The starting design is a helical minibinder of 83 residues, set against an outer membrane beta-barrel protein from Flavobacteriaceae.

Target sequence: MKKLFLAAFAVFAFASVNAQEFKAGVNAGLPIGDAGDFSTFAIAVELGYLFEVSEDFQAGPTVGFNHSFGDSDIIDEDFSWLPIAAAGRFAVSEEFTLGADLGYAIGVAPDGIDSGFYYAPRVQYGVSDALDIVLAYRGISLDGISWSQITLGVEFGL

Starting design: SEAEKERYRANLRDIVRLLRLVLKKLKKAIKEGKSKHLIEKHRRAIRIGFRQAAHTIKRSGSEKIAEEFAEDFKEIYEEFLAQ

Folding the sequences together gives this model.
């Protein structure tokens, strides 16, 4: 307990010193395809650390949490994954950035839910120096099914 | 590896549980006279679950794992066809 709190504090302190490269996002959306037969709504939160590889290109690791709310008419279950990914972001203009996240979504809930390849192409619009609006397609390739959603959200610098 | 096989078993246990839950809801929807659209949505969800199971068993490459779950999927399938 105390060691976990100290680790969290150390991460926070480190992020504060390097805050211009840390990004956080909150997103909500609707299921697409097969996911719509089981769920009605989805949220995705994410944290990324992006390195400036060149003037117009950033890349780095991300971790997130994707939660789909089950359709209670069909099933009384929710579905969750923890995606770990590599992100790429390419500034195509002063306001617009294209990106993609590629990685692996670890199944979280329910117990025994499948894991799979994670892919999330996205477009970002800079509203201010600190805030982007994000439109993304977020997909997980599972055995026999693709679990996908379209999300709209915000990304901000920490 | 033994850890990989246990992961497939966990996935298949989840699919069996999911299929039984949806099947229970399907029976209730039919009994309550719900719309054809909703009943078909249940049937589609069950067919997707069987597809997931088939792919998982195939990917496991294990006849032993297939045999372990055969009775569960047979029971679910027969009950589904009765609907």
């Amino acid at each position: 307990m105390k060691k976990l709190f100290l680790a969290a504090f150390a991460v926070f302190a480190f992020a504060s010193v390097n805050a211009q490269e840390f990004k956080a996002g909150v997103n909500a959306g609707l299921p697409i395809g097969d996911a719509g037969d089981f769920s009605t709504f989805a949220i995705a939160v994410e944290l990324g650390y992006l390195f400036e590889v060149s003037e117009d290109f950033q890349a780095g690791p991300t971790v997130g949490f994707n939660h789909s709310f089950g359709d209670s008419d069909i099933i009384d279950e929710d579905f969750s994954w923890l995606p770990i990914a590599a992100a790429g972001r390419f500034a195509v203009s002063e306001e617009f950035t294209l990106g993609a996240d590629l990685g692996y979504a670890i199944g979280v809930a329910p117990d025994g839910i499948d894991s799979g390849f994670y892919y999330a192409p996205r477009v970002q619009y800079g509203v201010s120096d600190a805030l982007d609006i994000v439109l993304a397609y977020r997909g997980i390739s599972l055995d026999g099914i693709s679990w996908s959603q379209i999300t709209l959200g915000v990304e901000f610098g920490l | 590896s033994e850890a990989e096989k246990e992961r497939y078993r966990a996935n298949l246990r989840d699919i069996v549980r999911l299929l039984r839950l949806v099947l229970k809801k399907l029976k209730k929807a039919i009994k309550e006279g719900k719309s054809k659209h909703l009943i078909e949505k249940h049937r589609r969800a069950i067919r997707i679950g069987f597809r997931q199971a088939a792919h998982t068993i195939k990917r496991s490459g294990s006849e032993k794992i297939a045999e372990e779950f055969a009775e569960d999927f047979k029971e679910i399938y027969e009950e589904f066809l009765a609907q």

All structures and binding outcomes here come from computation rather than measurement.

The binder rests its first two helices on an acidic, loop-rich part of the target. From the first helix, Leu18, Leu21 and Val22 lie against the target's Ile75, while Arg17 and Lys25 pair with its Glu77 and Asp76. From the second, Ile48 sits against the target's Phe38 and Ile145, and Arg44, Arg51 and Arg59 form salt bridges with its Asp37, Asp34 and Asp143, respectively. Each trial mutates the best design so far, called the baseline, and is compared with it.

What happens with leucine in place of Gln52, on the binder's second helix?

Result: A large predicted loss, so the baseline stays. Gln52 lies against the target's Ile145, which might seem a natural partner for leucine, yet the model cannot place the variant reliably. The target's Asp143 is also nearby, so the spot may need a side chain able to hydrogen-bond.

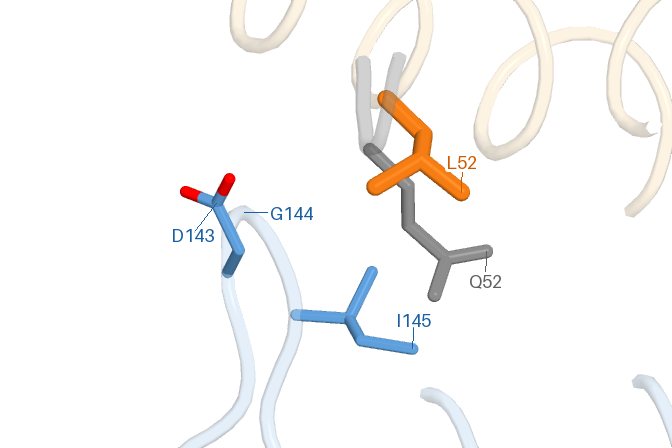
Leucine in place of Gln52, with the old side chain in gray, the new one in orange and the target's Asp143, Gly144 and Ile145 in blue. Each close-up shows one of several predicted models, with close polar atoms joined by dashes; the discussion ignores those that don't recur across predictions.

How does the design fare with proline in place of Ala45 and phenylalanine in place of His55, both on the second helix?

Result: The predicted effect is positive, and the pair enters the baseline. Ala45 touches only the target's Phe38, whereas proline's ring also reaches Asp37 and Ile74. Phe55 lies on the target's Asp143 and Gly144, as histidine does. Elsewhere, the binder's Arg44 gains a salt bridge to the target's Asp34, and its Leu38 meets Asp73, while its Lys41 stops resting on Asp37 and Ile74. Since the mutations arrive together, neither can be credited alone.

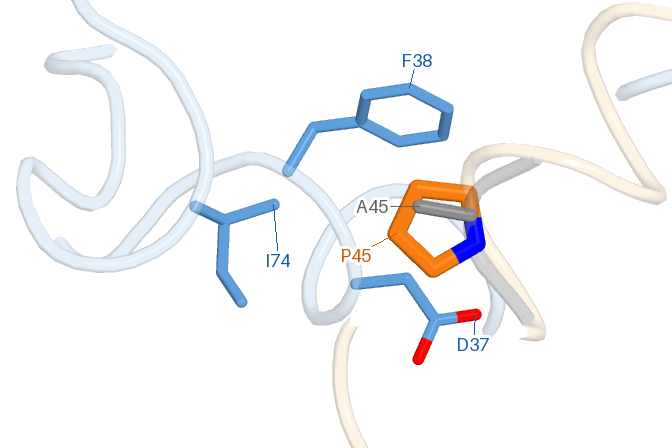
Proline in place of Ala45, with the target's Asp37, Phe38 and Ile74.

What about leucine in place of the binder's Arg51?

Result: The variant is far less likely to bind, by the model, and is dropped. Arg51 forms a salt bridge with the target's Asp34 and a hydrogen bond to the backbone of Gly144. Leucine's side chain can make neither, which probably explains why no dependable complex emerges.

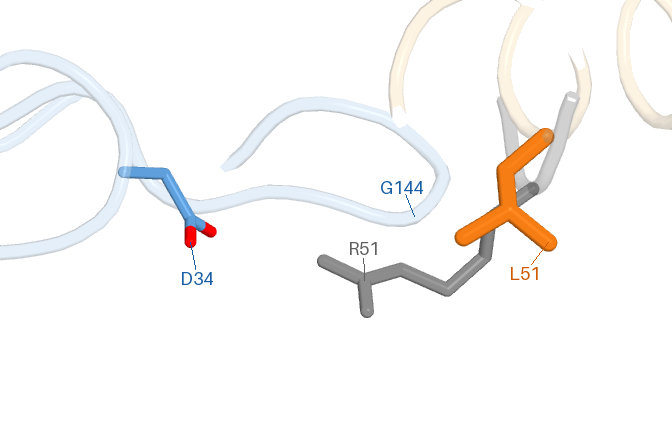
Leucine in place of Arg51, with the target's Asp34 and Gly144.

On the first helix, what does glutamine in place of Asn11 do?

Result: It ranks worse, leaving the baseline as it is. There, Asn11 hydrogen-bonds to the backbone of the target's Gly112, while glutamine only grazes Gly112 and Asp114. The same amide on a longer stalk apparently misses its partner. A new salt bridge from the binder's Arg59 to the target's Asp114 does not make up the difference.

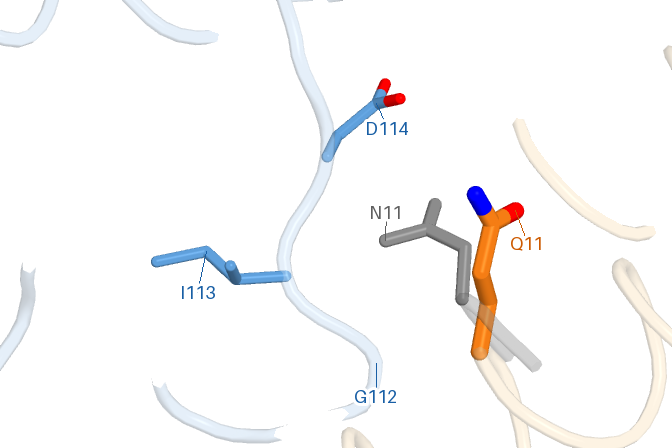
Glutamine in place of Asn11, with the target's Gly112, Ile113 and Asp114.

Further along that helix, what comes of valine in place of Lys25?

Result: This mutation is expected to reduce affinity sharply and is not kept. Lys25 hydrogen-bonds to the backbone of the target's Ser72, lies along Ile74 and pairs with Asp76. Short, uncharged valine offers neither the reach nor the polar tip, a likely reason the model finds no convincing fit.

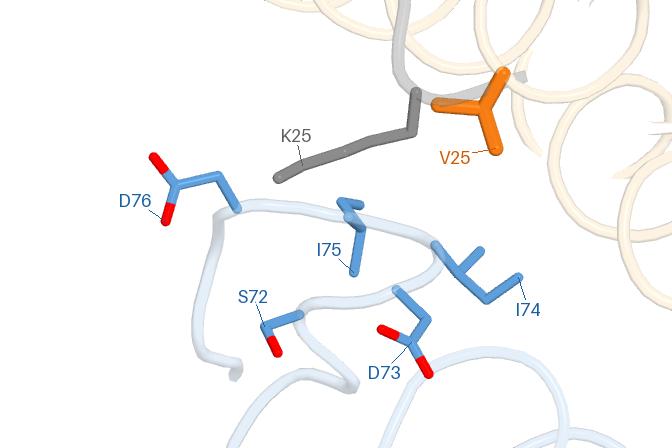
Valine in place of Lys25, with the target's loop from Ser72 to Asp76.

What follows from isoleucine in place of the binder's Asn11, together with glutamate in place of its Leu38?

Result: The predicted effect is strongly negative, and both are discarded. The variant has no reliable placement on the target. Isoleucine cannot reproduce asparagine's side-chain hydrogen bond to the target's Gly112, and glutamate puts a negative charge where leucine touches the target's Asp73. Either or both could be responsible.

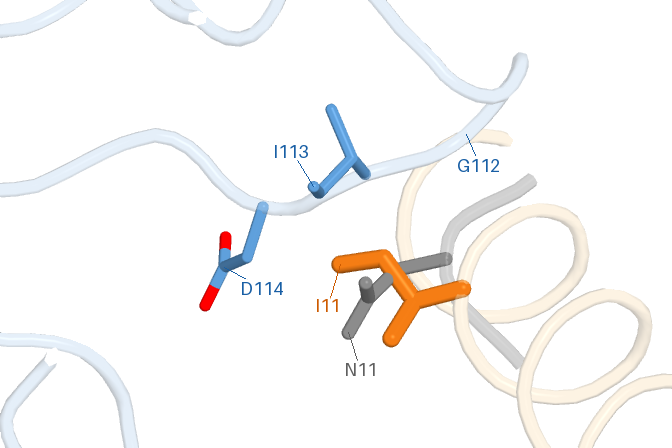
Isoleucine in place of Asn11, with the target's Gly112, Ile113 and Asp114.

How does the second helix respond to phenylalanine in place of Arg44?

Result: The design ranks far worse, so arginine remains. In the baseline, Arg44 forms salt bridges with the target's Asp34 and Asp37. An aromatic ring gives these carboxylates no opposite charge, which plausibly accounts for the model's failure to settle on a complex.

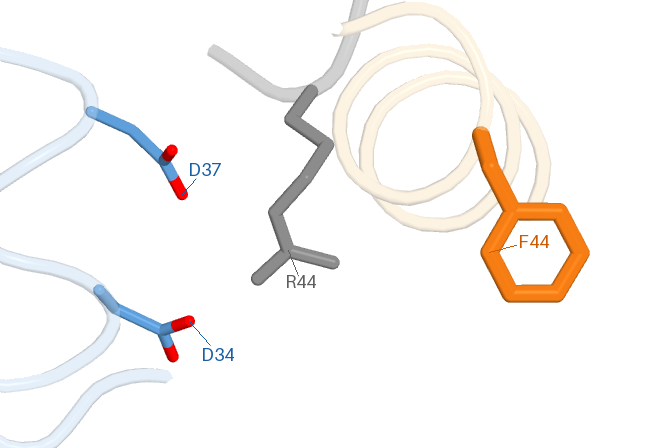
Phenylalanine in place of Arg44, laid onto the earlier design's pose, with the target's Asp34 and Asp37.

What is the effect of histidine in place of the binder's Gln52?

Result: A predicted gain, and His52 joins the baseline. Glutamine by now touches the target's Gly144 and Ile145. Histidine keeps Ile145, reaches Asp114 and Asp143, and hydrogen-bonds to the Asp143 backbone. The gain comes even though the binder's Arg44 loses its bridge to the target's Asp34. Taken with the leucine trial, this suggests a site that rewards packing combined with polarity.

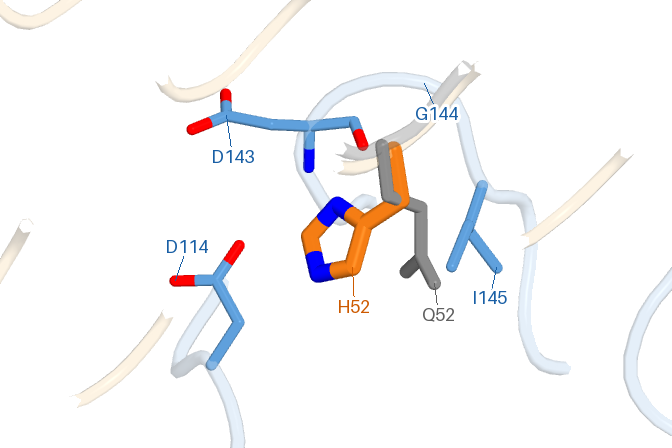
Histidine in place of Gln52, with the target's Asp114, Asp143, Gly144 and Ile145.

What happens with tyrosine in place of the binder's Pro45?

Result: By the model, binding becomes much less likely, and the baseline holds. Proline nestles among the target's Asp37, Phe38 and Ile74, whereas the tyrosine variant yields no trustworthy arrangement. The large ring may simply not fit a space that accepts alanine or proline.

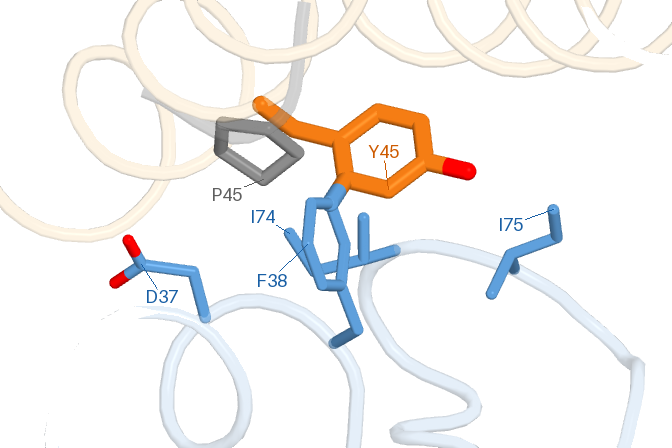
Tyrosine in place of Pro45, with the target's Asp37, Phe38, Ile74 and Ile75.

And alanine in place of Pro45, restoring the starting residue?

Result: The predicted effect is about neutral, and proline is retained. Alanine touches only the target's Phe38, but the binder's Lys41 returns to the target's Asp37 and Ile74, perhaps covering what proline vacates. In this background, small size seems to matter more than proline itself.

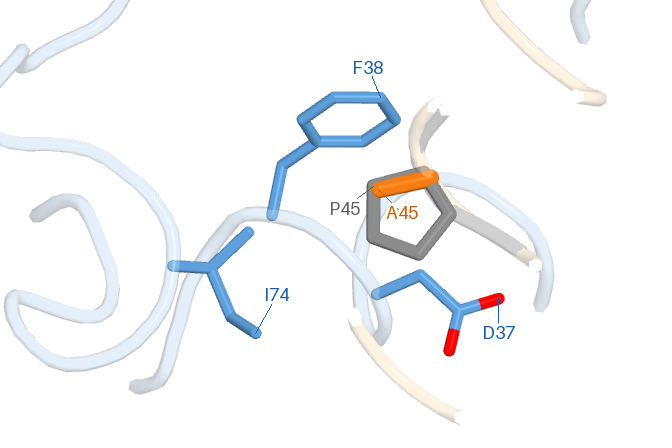
Alanine in place of Pro45, with the target's Asp37, Phe38 and Ile74.

What does methionine in place of the binder's Phe55 do?

Result: It ranks about the same and is not adopted. The flexible chain rests on the target's Asp143 and Gly144 just as the ring does, so this contact appears not to require an aromatic residue.

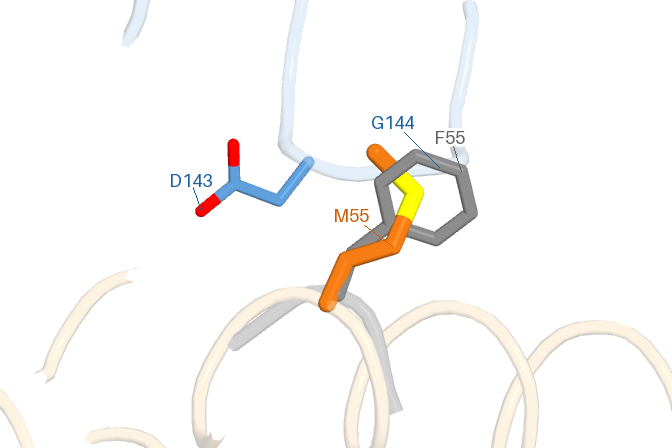
Methionine in place of Phe55, with the target's Asp143 and Gly144.

Back on the first helix, how does tyrosine in place of Lys25 fare?

Result: The model predicts a loss, so lysine stays. Tyrosine lies against the target's Ile74, Ile75 and Asp76, but gives up the salt bridge to Asp76 and the hydrogen bond to Ser72. Its bulk may preserve a fit that valine cannot, yet packing seems a poor substitute for lysine's charged tip.

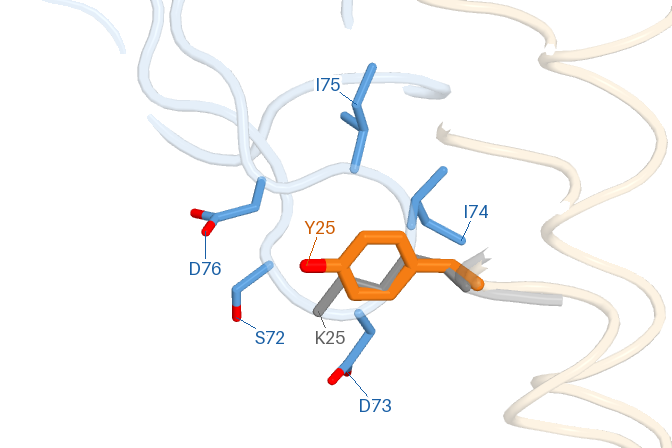
Tyrosine in place of Lys25, with the target's loop from Ser72 to Asp76.

What about glutamate in place of the binder's Phe55?

Result: Expected affinity is essentially unchanged, and so is the baseline. Glutamate also rests on the target's Asp143 and Gly144. An acid beside an aspartate might be expected to repel, and the contacts do not show why it is tolerated.

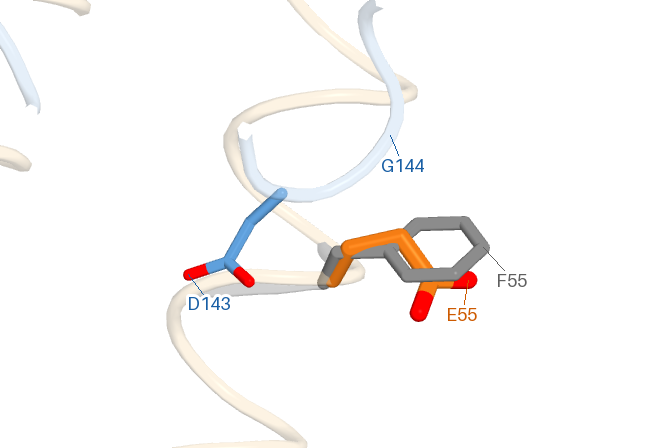
Glutamate in place of Phe55, with the target's Asp143 and Gly144.

What comes of leucine in place of Gly49, on the second helix?

Result: This mutation is expected to enhance affinity and is carried forward. Glycine makes no consistent contact, whereas leucine presses against the target's Phe38. The binder's Leu18 also gains the target's Phe79, while its Val22 loses Ile74. Leucine probably fills a hydrophobic gap, and it generally suits a helix better than glycine.

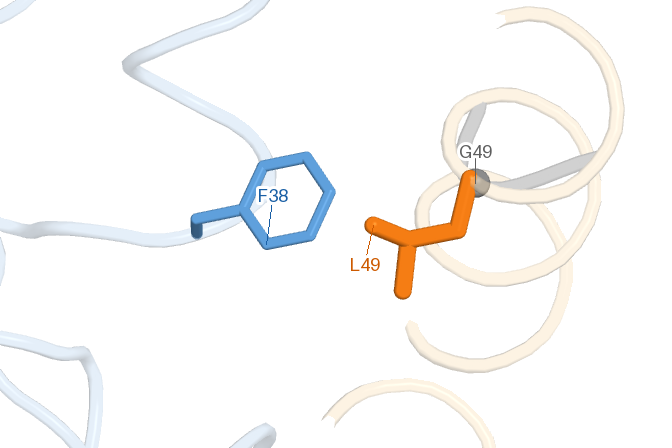
Leucine in place of Gly49, with the target's Phe38.

What happens at that position with phenylalanine in place of Leu49?

Result: The predicted effect is negative, and leucine is kept. Phenylalanine touches the target's Ile75 as well as Phe38, but the binder's Leu18 loses its contact with the target's Phe79. The larger ring may overfill the gap and disturb neighbouring packing.

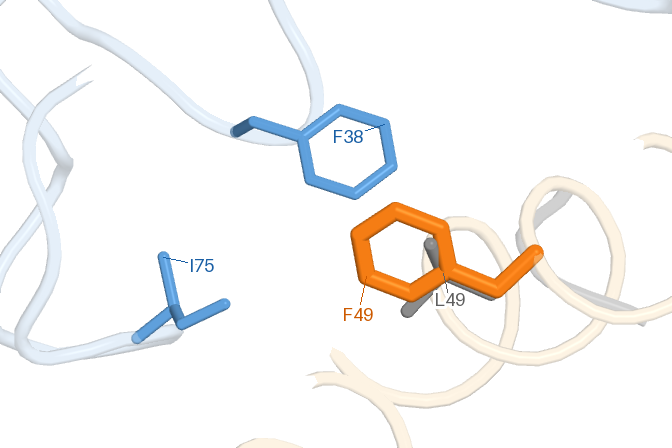
Phenylalanine in place of Leu49, with the target's Phe38 and Ile75.

The best design overall carries Pro45, Leu49, His52 and Phe55. It ranks far better than the start, and its interface is predicted with confidence.

Final design: SEAEKERYRANLRDIVRLLRLVLKKLKKAIKEGKSKHLIEKHRRPIRILFRHAAFTIKRSGSEKIAEEFAEDFKEIYEEFLAQ

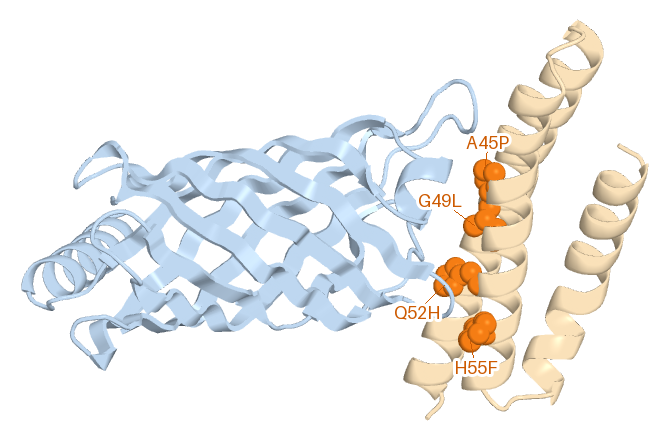
The whole final complex, with the target in pale blue, the binder in pale orange and the side chains that differ from the start as orange spheres.

For this target, the predictions favor a snug hydrophobic centre ringed by polar and positive side chains. In the centre, the binder's Leu18, Leu21, Val22 and Ile48 cover the target's Ile75, Phe79, Phe38 and Ile145, though none of these binder residues is mutated here. Beside them, binder position 49 does best with leucine, and position 45 with something small, either proline or alanine.

Around the rim, the predictions favor Lys25, Arg44 and Arg51 facing the target's Asp76, Asp37 and Asp34. They also favor side chains that hydrogen-bond to the target's loop backbone: Asn11 to Gly112 and His52 to Asp143. Binder position 55 is permissive, with phenylalanine, methionine and glutamate ranking alike. The changes to avoid, by the model, are trading those positive charges for uncharged side chains, lengthening Asn11, putting leucine at position 52, and crowding positions 45 or 49 with an aromatic ring.